Engineer: A lone glutamate sits amid the hydrophobic and basic side chains of a mostly helical site on our target, a plasmid stabilization protein from Hyphomicrobiales.

The target is: MKLTPTKPFLRDLKGLSKTDAYAVAEAMALFMREPHTRGLNFEKVTSRSGYFTIRGTYSIRVLLFQDGREDYSAVAVGNHDYIYASYFKK

The starting nanobody is: EVQLVESGGGVVQPGGSLRLSCAASGFAIRDGAMYWYRQAAGIERELIARIDHNGAATYVDSVKGRFTISRDNSENTMYLQMNSLRAEDTGLYYCAKYGFTRDFLVELIWGQGTLVTVSS

Predicted complex (target, then binder):
């Protein structure tokens, strides 16, 4: 899997604690190697075609957009409410 | 800048023990997961142990029960205690962590490695 960070993702990342940012980095690396690892919780966002999430920590999700069959962009990162409630309302 | 410096490698007989150290600078080791990898001649580096930010450790089957990963947050240093060493444990040992490059790609950051030789 290829995973490319975007400018919006990088802005979100700066707002995380160091612990959360490192957990996100590890999760993204694991996604590229073994995307279906149970701890990642790689799943579609219901009713948002092309969007997926992976778990960075218990509380932090990384929002992905599928650009191709094995190509993804990291488009946002934050807590559950940010990813599922706030991000898509803009 | 993130730096990792391994030490503690040497020559040991089968059944012997060594303790490796990984001195970290440019980040606090308590903030994220850290890894030990090893590389035998002519083989790609292989993961052998991981310690997460909570201190929980995991190991590959080939080293379980013989190797122990640990850390000292106050010294910003990770350790690998290697017991019951075997000839197949011979190799260059690296500590590593994930980071972002200047292009913001995720990659492992490595030290220079420390050589462990188990003579049979």
């Amino acid at each position: 899997m290829k995973l490319t960070p975007t400018k919006p993702f990088l802005r979100d990342l700066k707002g995380l604690s160091k612990t959360d940012a490192y957990a996100v980095a590890e999760a993204m690396a694991l996604f590229m190697r073994e995307p279906h690892t149970r701890g990642l919780n790689f799943e579609k966002v219901t009713s948002r075609s092309g969007y997926f999430t992976i778990r960075g920590t218990y509380s932090i999700r990384v929002l992905l957009f599928q650009d191709g069959r094995e190509d993804y962009s990291a488009v946002a990162v934050g807590n559950h409410d940010y990813i599922y409630a706030s991000y898509f309302k803009k | 800048e993130v730096q990792l410096v391994e030490s503690g490698g040497g020559v040991v007989q089968p059944g012997g023990s060594l303790r490796l150290s990984c001195a970290a600078s440019g980040f606090a080791i308590r903030d994220g997961a850290m890894y030990w990898y090893r590389q035998a001649a002519g083989i790609e580096r292989e993961l052998i142990a991981r310690i997460d930010h909570n201190g929980a450790a995991t190991y590959v089957d080939s080293v379980k029960g013989r190797f122990t990963i640990s850390r000292d947050n106050s010294e910003n240093t990770m350790y690998l205690q290697m017991n019951s060493l075997r000839a197949e444990d011979t190799g260059l040992y690296y500590c590593a962590k994930y980071g972002f490059t200047r292009d913001f790609l995720v990659e492992l950051i490595w030290g220079q490695g420390t050589l462990v030789t188990v003579s049979s």

How do they meet?

Analyst: All structures and outcomes here are computed predictions, not measurements, and real binding may differ. That glutamate, target Glu26, forms a salt bridge with binder Arg50 and a hydrogen bond with binder Tyr35. The binder's CDR3 loop lies across target Leu10, Leu13, Ala25, Met28 and Ala29, while its Asp31 and Lys97 rest against target Tyr22.

Engineer: The first round is p.Ala57Thr + p.Phe104Tyr. In the binder, CDR2's Ala57 has no stable contact, and CDR3's Phe104 touches target Leu10. What happens?

Analyst: Predicted binding is essentially unchanged, so the starting design remains the incumbent. Thr57 finds no partner, and Tyr104 reaches target Lys14 as well as Leu10, without evident benefit.

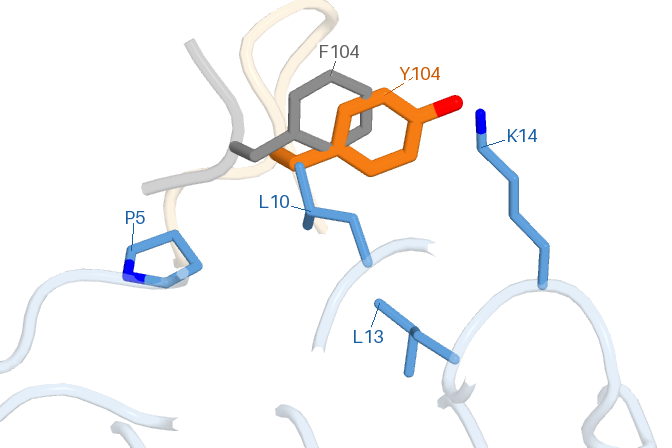
The change p.Phe104Tyr, with the old side chain gray, the new one orange, and target Pro5, Leu10, Leu13 and Lys14 blue. The close-ups each come from a single predicted structure, whose polar contacts are dashed; the description keeps to bonds found in a majority of the models.

Engineer: What about p.Arg102Glu + p.Phe104Tyr? Binder Arg102, in CDR3, makes no lasting contact.

Analyst: Again there is no clear predicted gain or loss, and neither change is kept. Tyr104 meets target Leu10 and Lys14, and binder Leu105 picks up target Pro5. Glu102 stays unengaged, which may be why the charge reversal is tolerated.

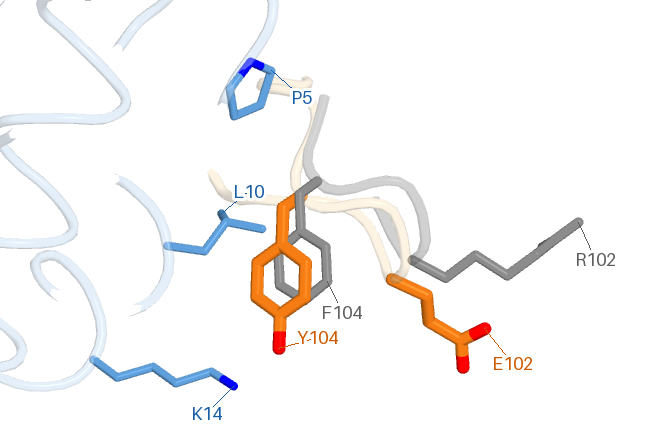
The changes p.Arg102Glu + p.Phe104Tyr, with target Pro5, Leu10 and Lys14.

Engineer: Next is p.Gly32Ser + p.Phe104Trp. Binder Gly32, in CDR1, only grazes target Tyr22, and Phe104 still rests on target Leu10.

Analyst: Predicted binding is stronger, and this becomes the incumbent. Ser32 sits against target Tyr22, while Trp104 spans target Leu10, Leu13 and Lys14. Closer packing at either spot could be responsible.

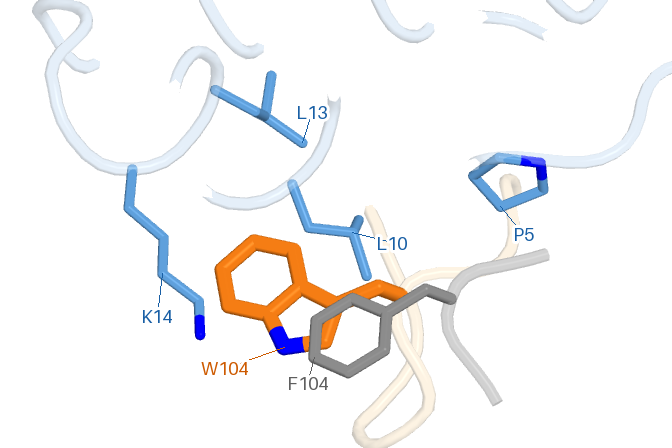
The change p.Phe104Trp beside target Pro5, Leu10, Leu13 and Lys14.

Engineer: And p.His53Pro + p.Thr101Asp? The binder's His53, in CDR2, leans on target Thr19, while its Thr101, in CDR3, has no regular partner.

Analyst: The predicted effect is positive, and both are carried forward. Pro53 keeps the contact with target Thr19 and Asp101 makes none, so contacts don't explain the gain. Proline might stiffen the loop, but its effect isn't isolated.

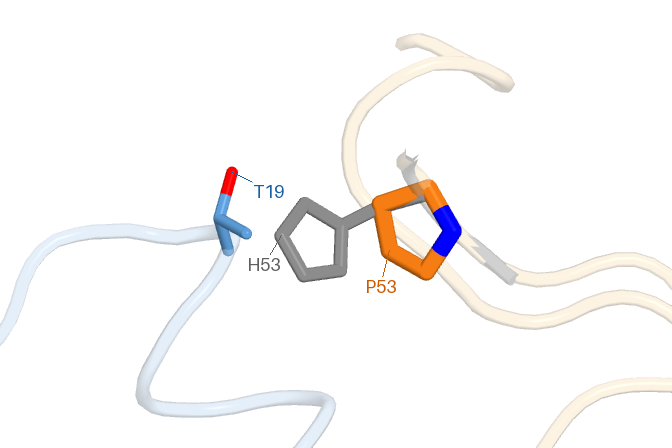
The change p.His53Pro beside target Thr19.

Engineer: Now p.Asp31His + p.Tyr98Asn. In this incumbent, CDR1's Asp31 touches target Lys18 and Tyr22 and hydrogen-bonds to Thr19. CDR3's Tyr98 covers target Ala25, Glu26 and Ala29.

Analyst: That brings a large predicted loss, and the incumbent stays. The variant cannot be placed reliably on the target. Losing a ring that lies over small helical side chains is a plausible cause, though His31 may contribute.

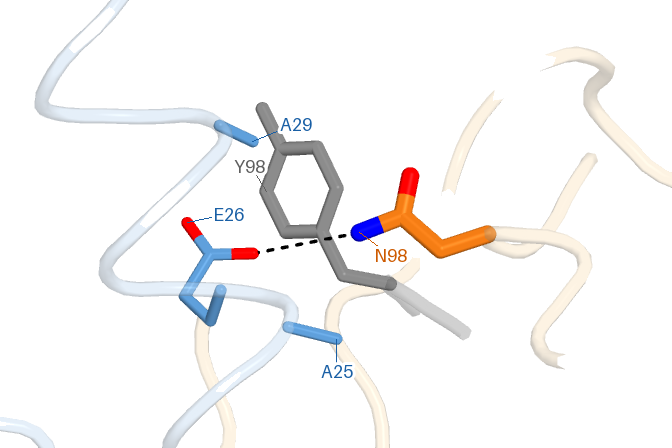
The change p.Tyr98Asn, with target Ala25, Glu26 and Ala29.

Engineer: What does p.Trp104Arg do alone? The tryptophan lies along target Leu10, Leu13 and Lys14.

Analyst: Predicted binding is much weaker, so it is dropped. Arg104 merely brushes target Pro5, although binder Phe100 gains target Phe9. A positive charge probably fits poorly beside two leucines and a lysine.

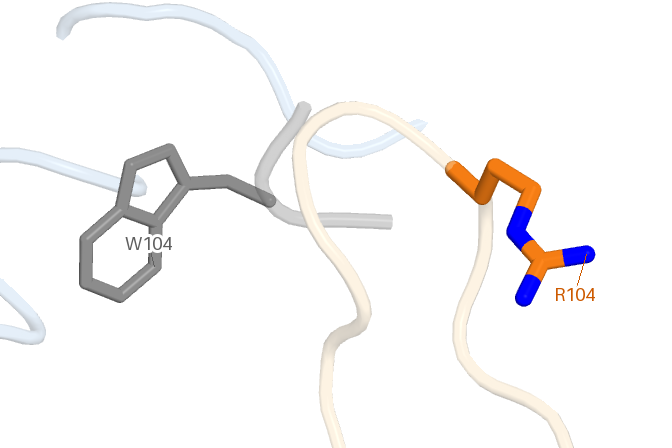
The change p.Trp104Arg, with the old binder laid onto the new pose and no target residue near enough to draw.

Engineer: Then p.Arg50Tyr, at the CDR2 residue that forms the salt bridge with target Glu26?

Analyst: The predicted effect is strongly negative, and Arg50 stays. No trustworthy pose emerges. Tyrosine can donate a hydrogen bond but has no positive charge, which suggests that the charge pairing matters.

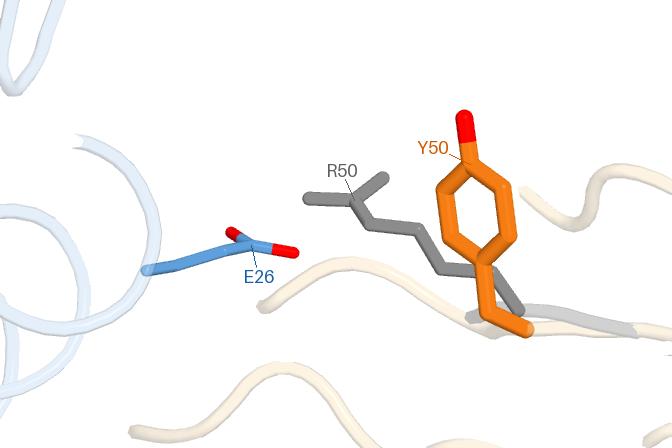
The change p.Arg50Tyr, laid onto the earlier design's pose, with target Glu26.

Engineer: How about p.Trp104Gly, at the tryptophan that meets target Leu10, Leu13 and Lys14?

Analyst: Predicted binding is improved, making this the incumbent. Gly104 only skims target Pro5 and Leu10, but binder Tyr35 now packs against target Glu26, and binder Val106 reaches target Met32. Glycine may free the loop to seat the rest of the interface better. Evidently the tryptophan's contacts are dispensable.

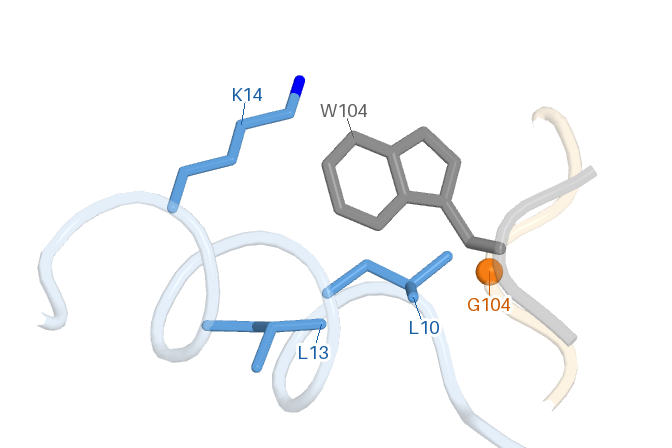
The change p.Trp104Gly beside target Leu10, Leu13 and Lys14.

Engineer: The next round is p.Arg50His + p.Tyr98Phe. Arg50 pairs with target Glu26, and Tyr98 covers target Ala25, Glu26 and Ala29 while hydrogen-bonding to target Arg33.

Analyst: Predicted binding is sharply reduced, and neither is adopted. There is no dependable pose to inspect. Histidine is shorter than arginine and mostly neutral, and phenylalanine lacks the hydroxyl, so two polar links are probably lost together.

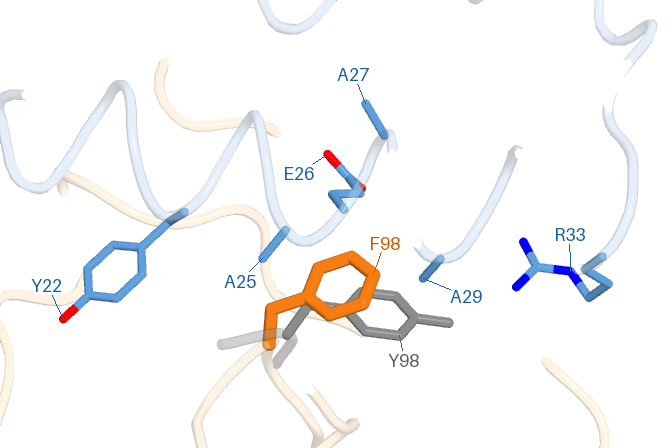
The change p.Tyr98Phe, laid onto the earlier design's pose, with target Tyr22, Ala25, Glu26, Ala29 and Arg33.

Engineer: What of p.Phe100Leu? This CDR3 ring sits among target Leu13, Val24, Ala25 and Met28.

Analyst: It gives a predicted loss, so Phe100 remains. Leu100 no longer reaches target Val24, though it keeps the others. Packing also lapses between binder Tyr35 and target Glu26, and between binder Val106 and target Ala25. Leucine seems too small to fill this hydrophobic patch as the ring does.

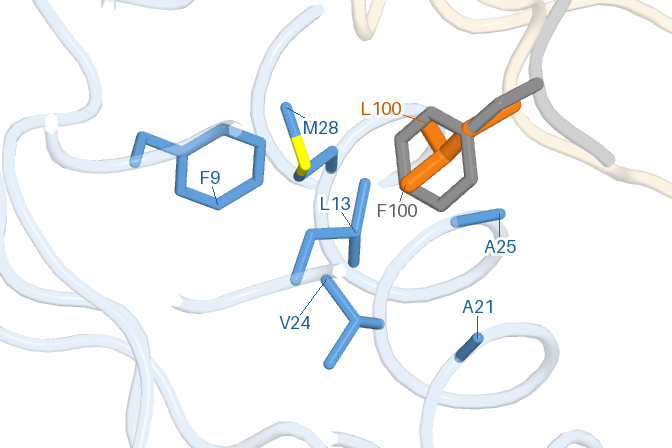
The change p.Phe100Leu among target Phe9, Leu13, Ala21, Val24, Ala25 and Met28.

Engineer: Consider p.Tyr35Asn + p.Arg50Gln. Both old residues engage target Glu26, CDR1's Tyr35 by a hydrogen bond and packing, Arg50 by charge.

Analyst: Predicted binding is far weaker, and the incumbent stands. Asn35 has no stable contact and Gln50 scarcely reaches the glutamate, although binder Phe27 settles against target Tyr22. Polarity alone appears insufficient, as these amides are shorter and uncharged. Their separate costs are unknown.

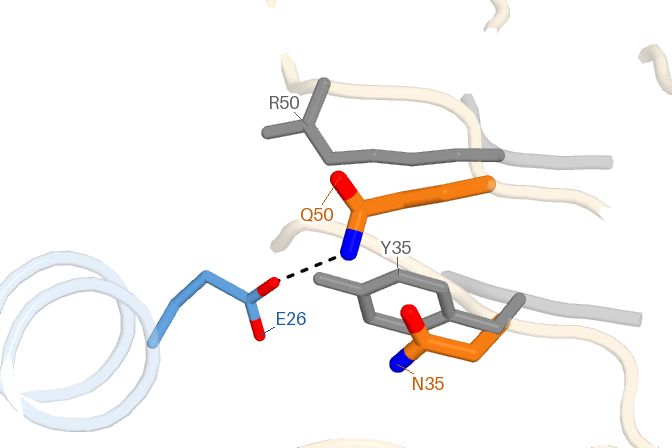
The changes p.Tyr35Asn + p.Arg50Gln, with target Glu26.

Engineer: And p.Arg50Leu + p.Tyr98Arg? Those replace the salt bridge partner of target Glu26 and the tyrosine that meets target Ala25, Glu26, Ala29 and Arg33.

Analyst: The predicted loss is large, so both are discarded. With no credible pose, I can only infer that an arginine at binder position 98 doesn't make up for the two side chains removed.

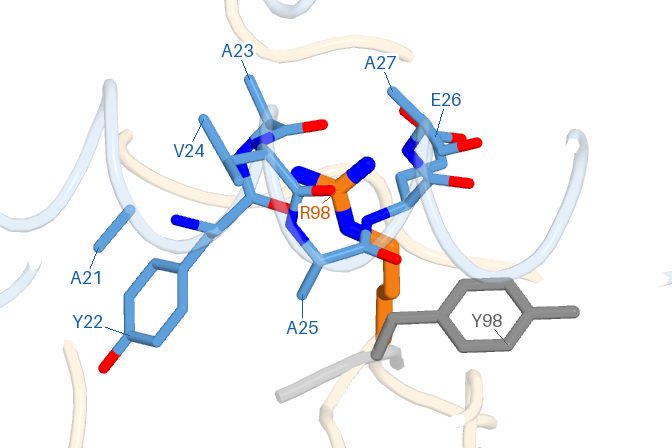
The change p.Tyr98Arg, laid onto the earlier design's pose, with target Ala21 through Ala27.

Engineer: What follows from p.Asp31Ile? The aspartate touches target Lys18 and Tyr22 and hydrogen-bonds to Thr19.

Analyst: Predicted binding is about the same, and Asp31 is retained. Ile31 lies against the same target residues without the hydrogen bond, and binder Phe27 gains target Tyr22. Added packing may offset the lost polar link.

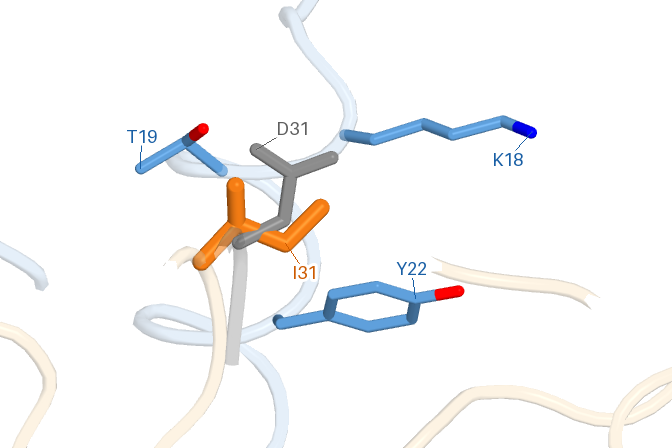
The change p.Asp31Ile beside target Lys18, Thr19 and Tyr22.

Engineer: Next comes p.Ser32Val + p.Gly104Tyr. Ser32 rests on target Tyr22, and Gly104 has only glancing contact with target Pro5 and Leu10.

Analyst: Here the predicted effect is negative, and the incumbent holds. Val32 still meets target Tyr22, Tyr104 reaches target Leu10 and Lys14, and binder Asp31 shifts its packing from target Tyr22 to Thr19. Either crowding by valine or the loss of glycine's flexibility could explain it.

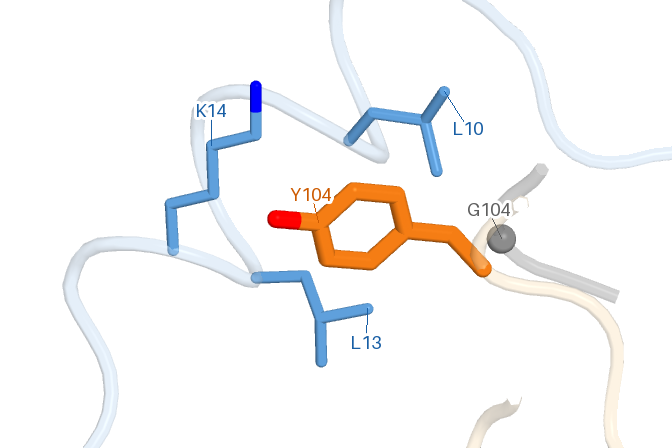
The change p.Gly104Tyr beside target Leu10, Leu13 and Lys14.

Engineer: How does p.Phe27Trp + p.Val106Leu fare? CDR1's Phe27 just brushes target Tyr22, and CDR3's Val106 nestles against target Ala25, Met28, Ala29 and Met32.

Analyst: Predicted binding is greatly reduced, and neither is kept. The binder has no reliable placement. Leucine may be too long for a spot so close to the helix, but the tryptophan could equally be responsible.

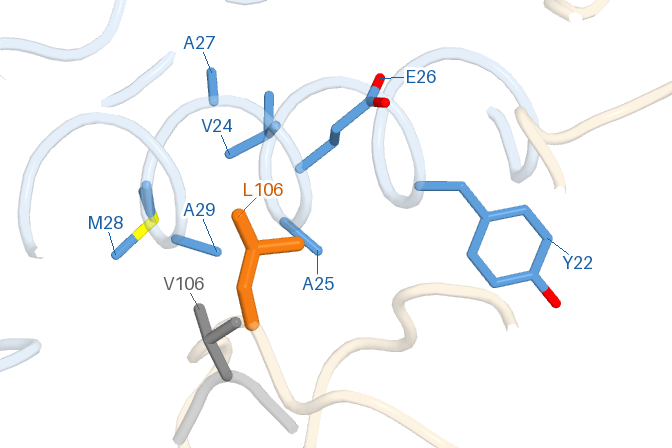
The change p.Val106Leu, laid onto the earlier design's pose, with target residues including Ala25, Met28 and Ala29.

Engineer: What about p.Ala33Arg? Binder Ala33, in CDR1, is just within reach of target Glu26.

Analyst: A large predicted loss follows, so alanine stays. The new arginine makes a hydrogen bond involving backbone with target Glu26, but no salt bridge. Binder Asp31 loses its hydrogen bond to target Thr19, and both it and Ser32 come off target Tyr22, which binder Val2 now touches. The extra bulk probably displaces CDR1.

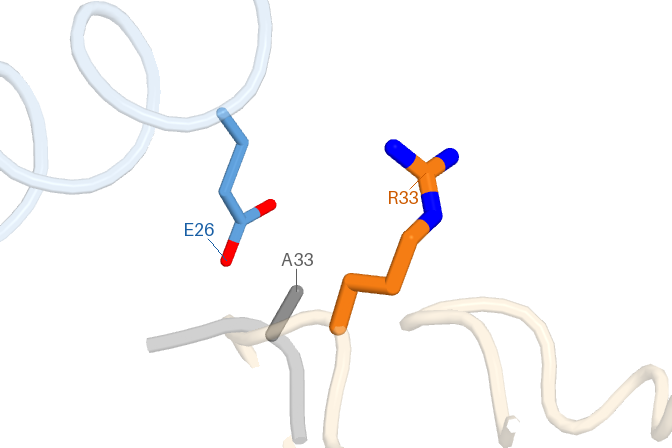
The change p.Ala33Arg beside target Glu26.

Engineer: And p.Phe27Trp + p.Gly104Leu? Both old residues make only faint contact, Phe27 with target Tyr22 and Gly104 with target Pro5 and Leu10.

Analyst: Predicted binding is much weaker, and the pair is set aside. Trp27 lies against target Tyr22 and Leu104 against target Leu10, but binder Phe100 loses target Val24. Bulk at the edges may unseat the centre. Both rounds with Trp27 fare badly, though neither isolates it.

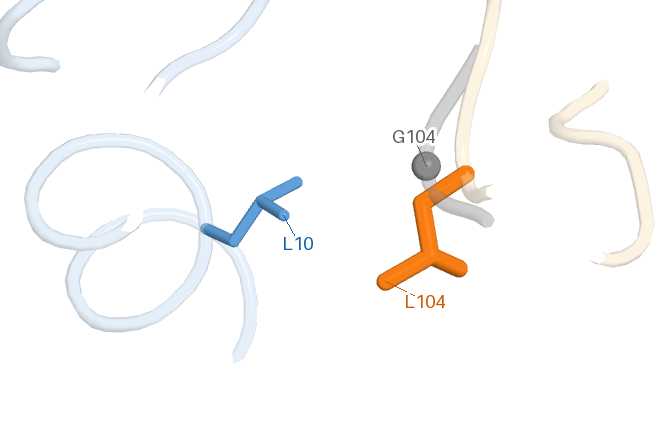
The change p.Gly104Leu beside target Leu10.

Engineer: Which design is best overall?

Analyst: The one carrying p.Gly32Ser + p.His53Pro + p.Thr101Asp + p.Phe104Gly. Its predicted binding is far stronger than the starting design's, with moderate confidence in the modelled interface.

Its sequence is: EVQLVESGGGVVQPGGSLRLSCAASGFAIRDSAMYWYRQAAGIERELIARIDPNGAATYVDSVKGRFTISRDNSENTMYLQMNSLRAEDTGLYYCAKYGFDRDGLVELIWGQGTLVTVSS

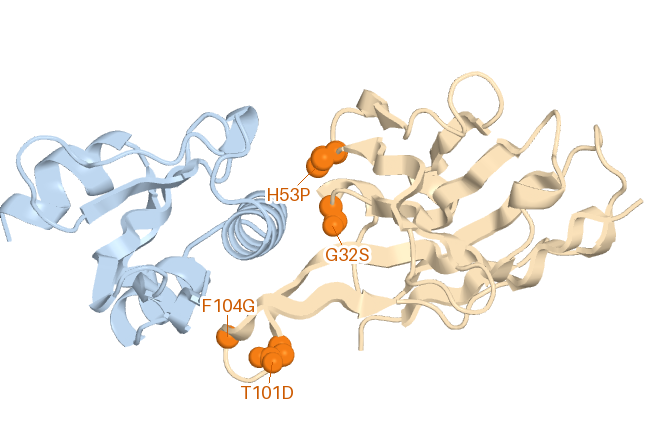
The final complex, with the target pale blue, the binder pale orange, and side chains that differ from the start as orange spheres.

Engineer: So what does this target want from a binder?

Analyst: The predictions favor a long, positive partner for target Glu26, supplied by binder Arg50 with a hydrogen bond from Tyr35 alongside. Every round replacing that arginine brings a large predicted loss. They also favor the ring of binder Phe100 against target Leu13, Val24, Ala25 and Met28. Binder Tyr98 and Val106 cover the adjoining helix face, although, like Tyr35, they are changed only in pairs.

Elsewhere on the binder, the predictions favor glycine at 104 and a small residue at 33, and accept aspartate or isoleucine at 31. Ser32, Pro53 and Asp101 belong to favorable pairs, with their individual worth unresolved. The predictions argue against arginine at 33 or 104, and against adding bulk at the rim at the expense of the central contacts.